Side-chain swaps in a nanobody against a ParE-like toxin domain

The target was a ParE-like toxin domain-containing protein, possibly a single domain of it. Its binding site was a largely hydrophobic patch formed by strands, a loop and the end of the chain.

Target sequence: MESRTTHSFRSAFAALPQEIQIRAQRAYHLFREDPGHPSLRFKKVAGLEKLYSVRIGLGYRALGVLEGSTIIWFWIGSHADYDRLI

Starting nanobody: QVQLQESGGGLVQAGGSLRLSCAASGRTERLFLMGWFRQAPGKEREFVAAVNPILGRTYYADSVKGRFTISRDNAKNTVFLQMNSLKPEDTAVYYCAGWPGLRFDPTKETLYYWGKGTQVTVSS

Structure prediction before any mutation:
Amino acid sequence: MESRTTHSFRSAFAALPQEIQIRAQRAYHLFREDPGHPSLRFKKVAGLEKLYSVRIGLGYRALGVLEGSTIIWFWIGSHADYDRLI
Amino acid sequence: QVQLQESGGGLVQAGGSLRLSCAASGRTERLFLMGWFRQAPGKEREFVAAVNPILGRTYYADSVKGRFTISRDNAKNTVFLQMNSLKPEDTAVYYCAGWPGLRFDPTKETLYYWGKGTQVTVSS
């Protein structure tokens, strides 16, 4: 599975606390090697076809849309903000 | 922090066509859904159509399905409503609406951004 990010994702990432940025980079690398890794909790968001989430840790998550064999990460943020989106 | 500007309303004969536009400005990166509602005189505002450009999903009210088409221009943060085979019953003020969330829910109006509306009048 190929993995890409949007400009909006990269802008939001750059605004995160440094500790969260480090964890997100670690999660990104782990995802590319093993998207099934338990710590990622990579799963489809119920009722939103093609939409997937992963756990970053420390109360943060990322959202991606699956297009063919490529996941495009378009959002990263706090769990509270995530709950308002879904 | 989001402004919505409708255009393209007017008077058209039954069976005719009209195309509405809604341009979004401001903090539009947080808008995941955009769409249209309408309100006829003496009636409650009702859902017409919506699009989610991230998921590629469109939604239509039964009364307009097959006649109206919603589309988007992502480069301009603009949505369009192509209205074909218009009927006098389509006469209403049409409002553009924006959703900050990913789920379509037409009943949560207090969470939406609203345009000022554009009049569509379909004559017999």

Residues are numbered sequentially along each chain, not by an antibody scheme. All structures and effects on binding were computed predictions, not measurements.

Initially, nanobody Phe32 in CDR1 and Leu102 in CDR3 lay against target Phe74 and Leu85, and Leu102 shared a backbone hydrogen bond with Leu85. In CDR2, Ile54 met target Phe74, while Leu55 met target Leu48 and Leu51. Arg103 in CDR3 rested on target Leu48 and Ile86 and hydrogen-bonded to the backbones of Ala46 and Ile86. Each trial altered the best nanobody so far, called the parent sequence.

Trial 1. Phe32Tyr, Leu55Phe and Pro100Val together weakened the modelled interaction. Phe32 and Leu55 had covered hydrophobic target residues, whereas Pro100 had only grazed target Leu85. The variant could not be placed reliably on the target, so its contacts offered no explanation.

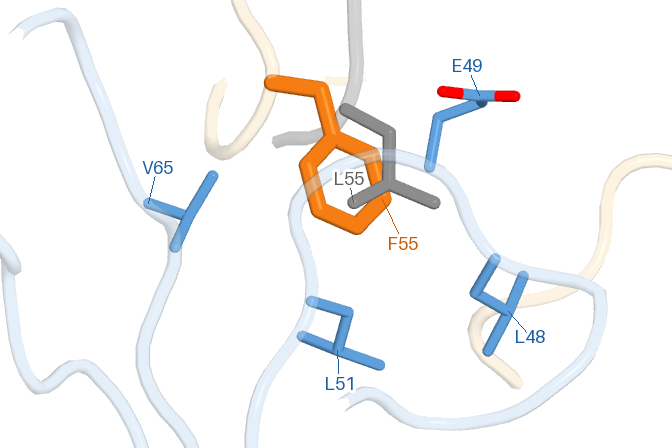
Leu55Phe near target Leu48, Leu51 and Val65, with the old side chain gray, the new one orange and target residues blue. Each close-up shows one of several predicted models, with close polar atoms joined by dashes; the text goes by what most predictions agree on, which may be fewer bonds.

Trial 2. The swaps Leu55Ile, Gly101Val and Leu102Asp were predicted to be damaging. No dependable binding geometry emerged. Aspartate put a charge where leucine had met target Phe74 and Leu85, a plausible cost because burying a charge strips away its water, although the other swaps may have contributed.

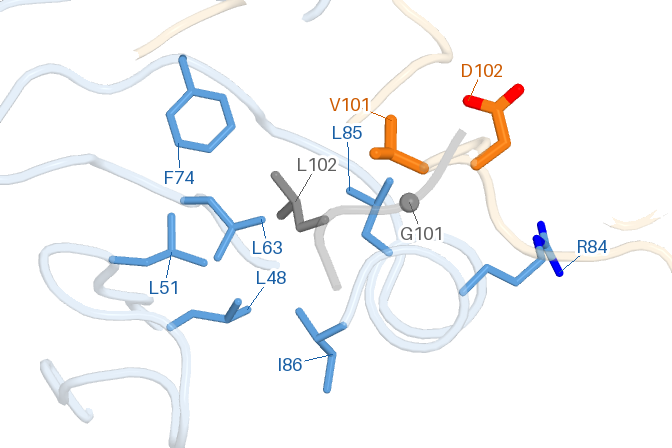
Leu102Asp and Gly101Val, overlaid on the parent's pose near target Phe74, Arg84 and Leu85.

Trial 3. With Gly101Arg alone, the modelled interaction became stronger. Glycine had scarcely reached target Arg84 and Leu85, but arginine formed a hydrogen bond to the Arg84 backbone. A long side chain bearing hydrogen-bond donors may suit this edge of the site. The swap entered the parent sequence.

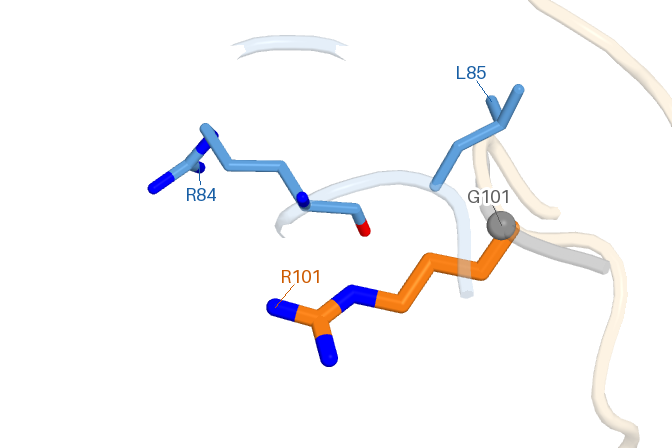
Gly101Arg beside target Arg84 and Leu85.

Trial 4. Combining Ile54Val, Leu55Ile, Leu102Tyr and Arg103Leu made the modelled interaction much weaker. All four original residues had touched the target, with Ile54 now reaching Val65 as well as Phe74. The variant had no trustworthy placement. Leucine's side chain cannot donate a hydrogen bond to target Ala46, but that was only one possible cause.

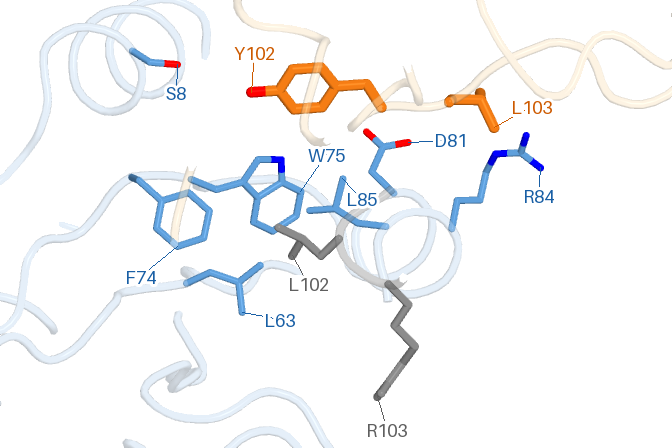
Arg103Leu and Leu102Tyr, superimposed on the parent's pose with target Phe74, Arg84 and Leu85.

Trial 5. Asn52His, Pro100Thr, Leu111Val and Tyr112Lys were jointly predicted to be advantageous. Threonine, like proline, only brushed target Leu85, and the other three positions made no consistent target contact before or after. Nanobody Leu102 gained a contact with target Leu51, suggesting an indirect adjustment of the loop. No single swap could be credited, and all four were kept.

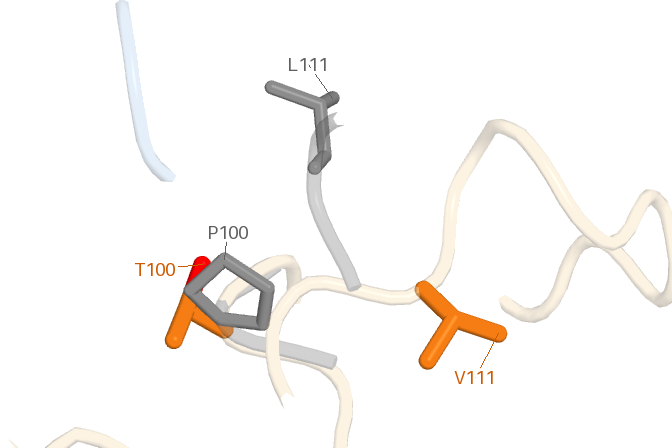
Pro100Thr and Leu111Val, with no target residue near enough to be drawn.

Trial 6. The single swap Arg103Trp was predicted to be severely damaging. Arginine had lain against target Leu48 and hydrogen-bonded to the Ala46 backbone, whereas the tryptophan variant found no convincing position. A rigid ring probably could not imitate arginine's combination of a flexible hydrocarbon stem and a polar tip.

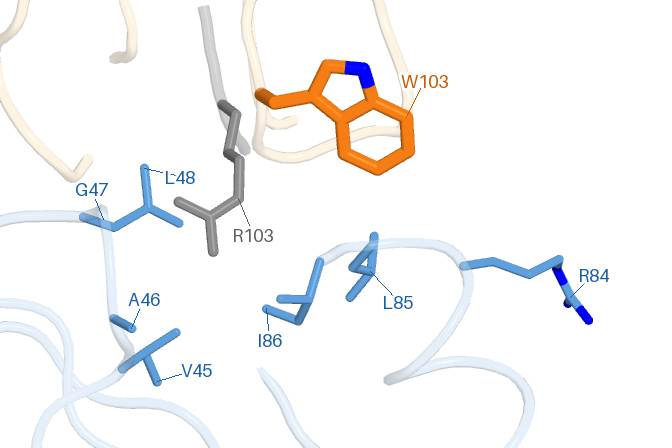
Arg103Trp near target Ala46, Leu48 and Ile86.

Trial 7. After Glu29Ser, Leu55Trp, Arg101Gln and Arg103Trp, the modelled interaction weakened sharply. In the parent sequence, Leu55 had rested on target Leu51, while Glu29 and, by now, Arg101 made only marginal contacts. The new contacts were uncertain. Because Arg103Trp had caused a large predicted loss alone, little could be learned about its companions.

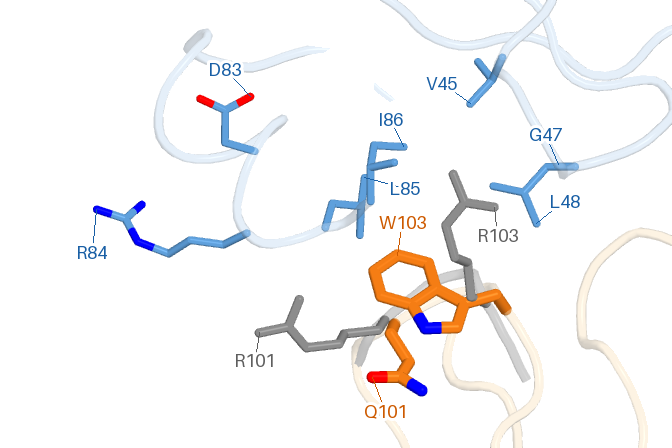
Arg103Trp and Arg101Gln, overlaid on the parent's pose near target Leu48, Arg84 and Ile86.

Trial 8. Arg30Lys, Ile54Val and Arg103Tyr were predicted to be highly damaging as a set. Arg30 had merely skimmed target Trp75, so shortening Ile54 over target Val65 and Phe74, or removing the arginine bonded to Ala46, seemed likelier causes. The modelled complex was too doubtful to distinguish them.

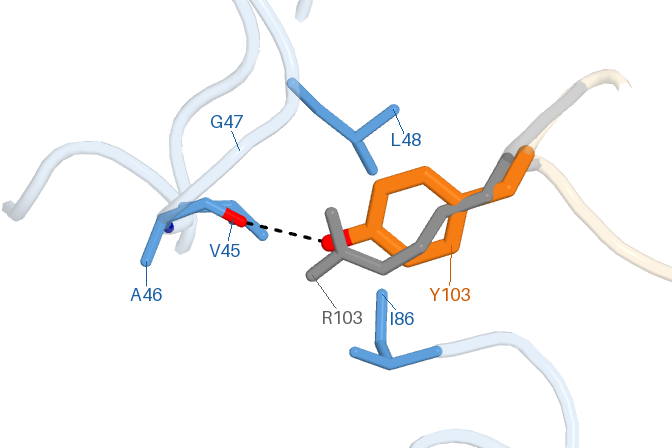
Arg103Tyr beside target Ala46, Gly47 and Leu48.

Trial 9. Leu55Phe by itself gave a weaker modelled interaction. Leucine had contacted target Leu51, but phenylalanine lay against Val65 instead, and nanobody Leu102 also lost its contact with Leu51. Although both side chains are hydrophobic, the larger, flatter ring apparently disturbed the local fit.

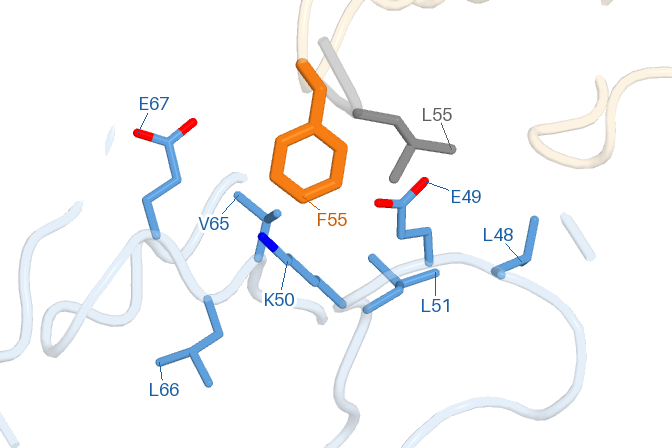
Leu55Phe among target Leu48, Leu51 and Val65.

Trial 10. Arg101Lys was predicted to be tolerated, with essentially no change. Arginine had lightly touched target Arg84, Leu85 and Ile86, while lysine made a hydrogen bond to the Arg84 backbone. Regaining this bond brought no clear benefit, so length or positive charge may have mattered more than the bond itself. The parent sequence kept arginine.

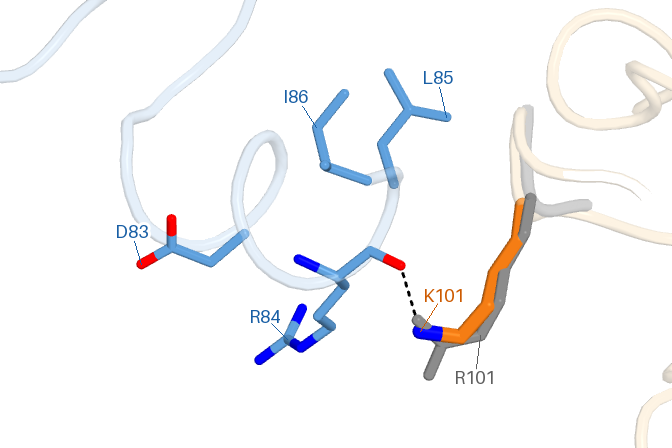
Arg101Lys near target Arg84, Leu85 and Ile86.

Trial 11. Phe32Lys, Arg101Lys and Arg103Tyr left the modelled interaction far weaker. No reliable complex was obtained. Since Lys101 had been tolerated alone, suspicion fell on the charge replacing the ring against target Phe74 and Leu85, and on the removal of Arg103 from the target's Ala46 loop.

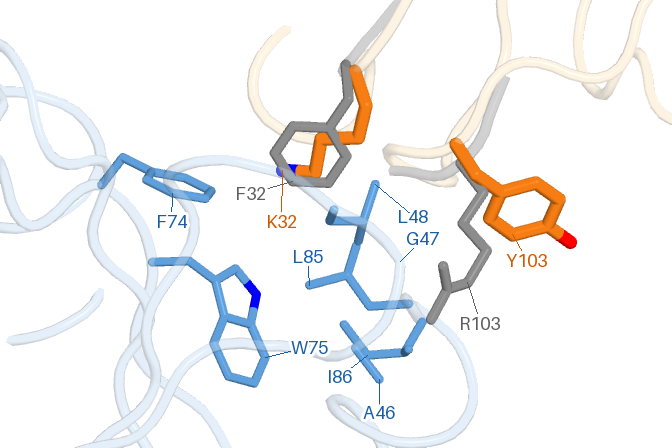
Arg103Tyr and Phe32Lys, superimposed on the parent's pose with target Ala46, Leu48, Phe74 and Leu85.

Trial 12. Phe32Tyr, Pro53Leu and Thr110Ser strengthened the modelled interaction. Tyrosine preserved the ring's contacts with target Phe74 and Leu85, and positions 53 and 110 had no persistent target contact in either form. The contacts therefore did not explain the gain. All three swaps joined the parent sequence, showing that a swap from a discarded combination, as Phe32Tyr was in trial 1, need not be ruled out.

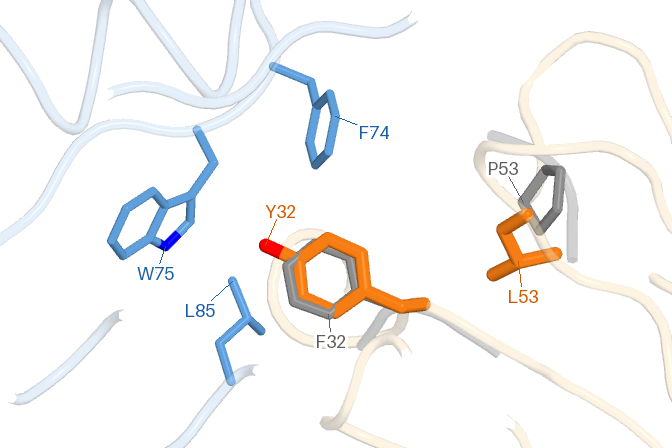
Phe32Tyr and Pro53Leu with target Phe74, Trp75 and Leu85.

Trial 13. The combination of Tyr32Phe, Arg101Tyr, Leu102Tyr and Arg103Lys was predicted to be very damaging. Its placement on the target was unresolved. Tyr102 may have fitted poorly where leucine met target Phe74 and Leu85, and Lys103, though still positive, may not have reproduced arginine's bond to Ala46. Neither effect was isolated.

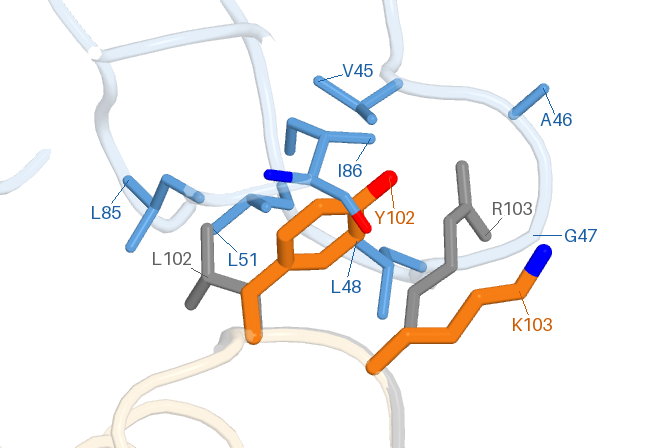
Leu102Tyr and Arg103Lys, overlaid on the parent's pose near target Ala46, Leu48 and Leu85.

Trial 14. With Glu29Thr, Tyr32Asn, Ile54Trp and Arg103Pro, the modelled interaction became much weaker. These swaps removed the ring against target Phe74 and Leu85, added bulk beside Val65, and replaced the hydrogen-bond partner of Ala46 with backbone-constraining proline. Any might have mattered, but no credible arrangement of the complex was available to show which.

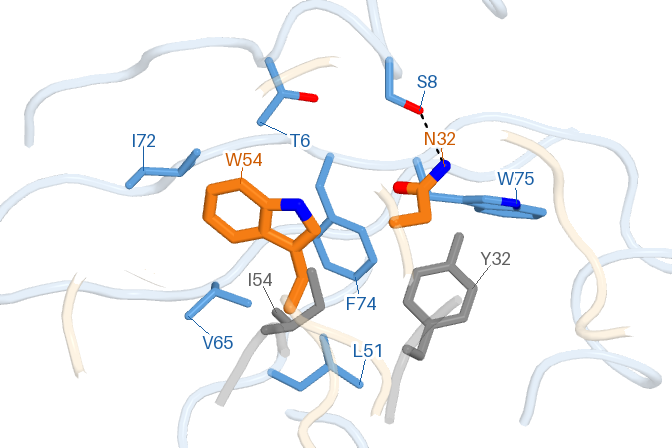
Ile54Trp and Tyr32Asn near target Val65, Phe74 and Trp75.

Trial 15. Glu29Asp left the modelled interaction about the same. Both acidic residues made only glancing contact with target Ser8, so shortening this peripheral side chain presumably had little to disrupt. Glutamate stayed in the parent sequence.

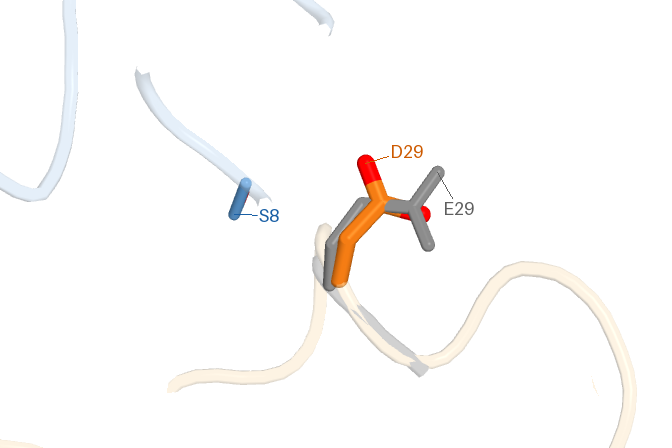
Glu29Asp beside target Ser8.

Trial 16. On its own, Leu102Phe was predicted to be severely damaging. Phenylalanine retained the contacts with target Phe74 and Leu85 and the backbone hydrogen bond, and it also reached Leu48 and Leu51. The contacts thus did not account for the loss. The ring may have crowded a space better shaped for leucine, a reminder that touching more residues need not mean fitting better.

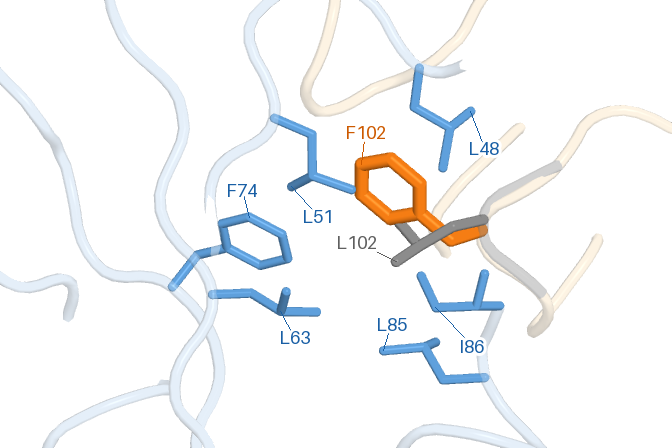
Leu102Phe among target Leu48, Leu51, Phe74 and Leu85.

The best design was the parent sequence established in trial 12. It carried Phe32Tyr, Asn52His, Pro53Leu, Pro100Thr, Gly101Arg, Thr110Ser, Leu111Val and Tyr112Lys. Its modelled interaction was far stronger than that of the starting nanobody, although the interface was predicted with only moderate confidence.

Final nanobody: QVQLQESGGGLVQAGGSLRLSCAASGRTERLYLMGWFRQAPGKEREFVAAVHLILGRTYYADSVKGRFTISRDNAKNTVFLQMNSLKPEDTAVYYCAGWTRLRFDPTKESVKYWGKGTQVTVSS

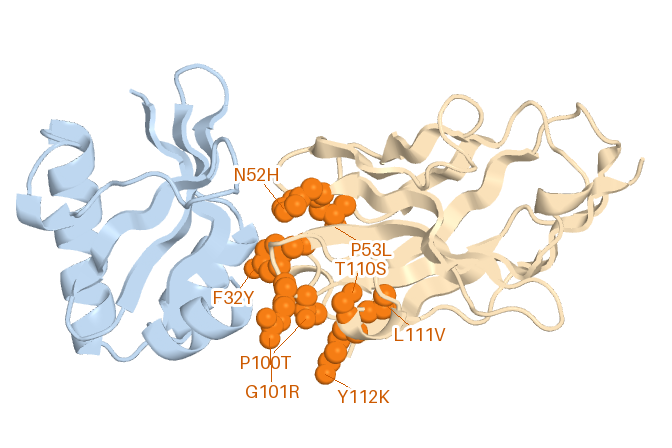
The final complex, with the target pale blue, the nanobody pale orange and side chains that differ from the start as orange spheres.

Against this target, the predictions favored an interface carried by four nanobody positions: an aromatic ring at 32 over target Phe74 and Leu85, isoleucine at 54 against Val65 and Phe74, leucine at 102 against Phe74 and backbone-bonded to Leu85, and arginine at 103 reaching across Leu48 and Ile86 with a bond to the Ala46 backbone. The evidence at 32 and 54 was less direct, because neither was changed alone. A long, basic side chain at 101 was preferred to glycine, and grouped swaps largely outside the contact surface also helped.

The predictions disfavored phenylalanine in place of leucine at 55 and especially at 102. Charges at 32 or 102 also fared badly, though only in combinations. Most consistently, every variant lacking Arg103 had a far weaker modelled interaction, although only the tryptophan swap was tested alone.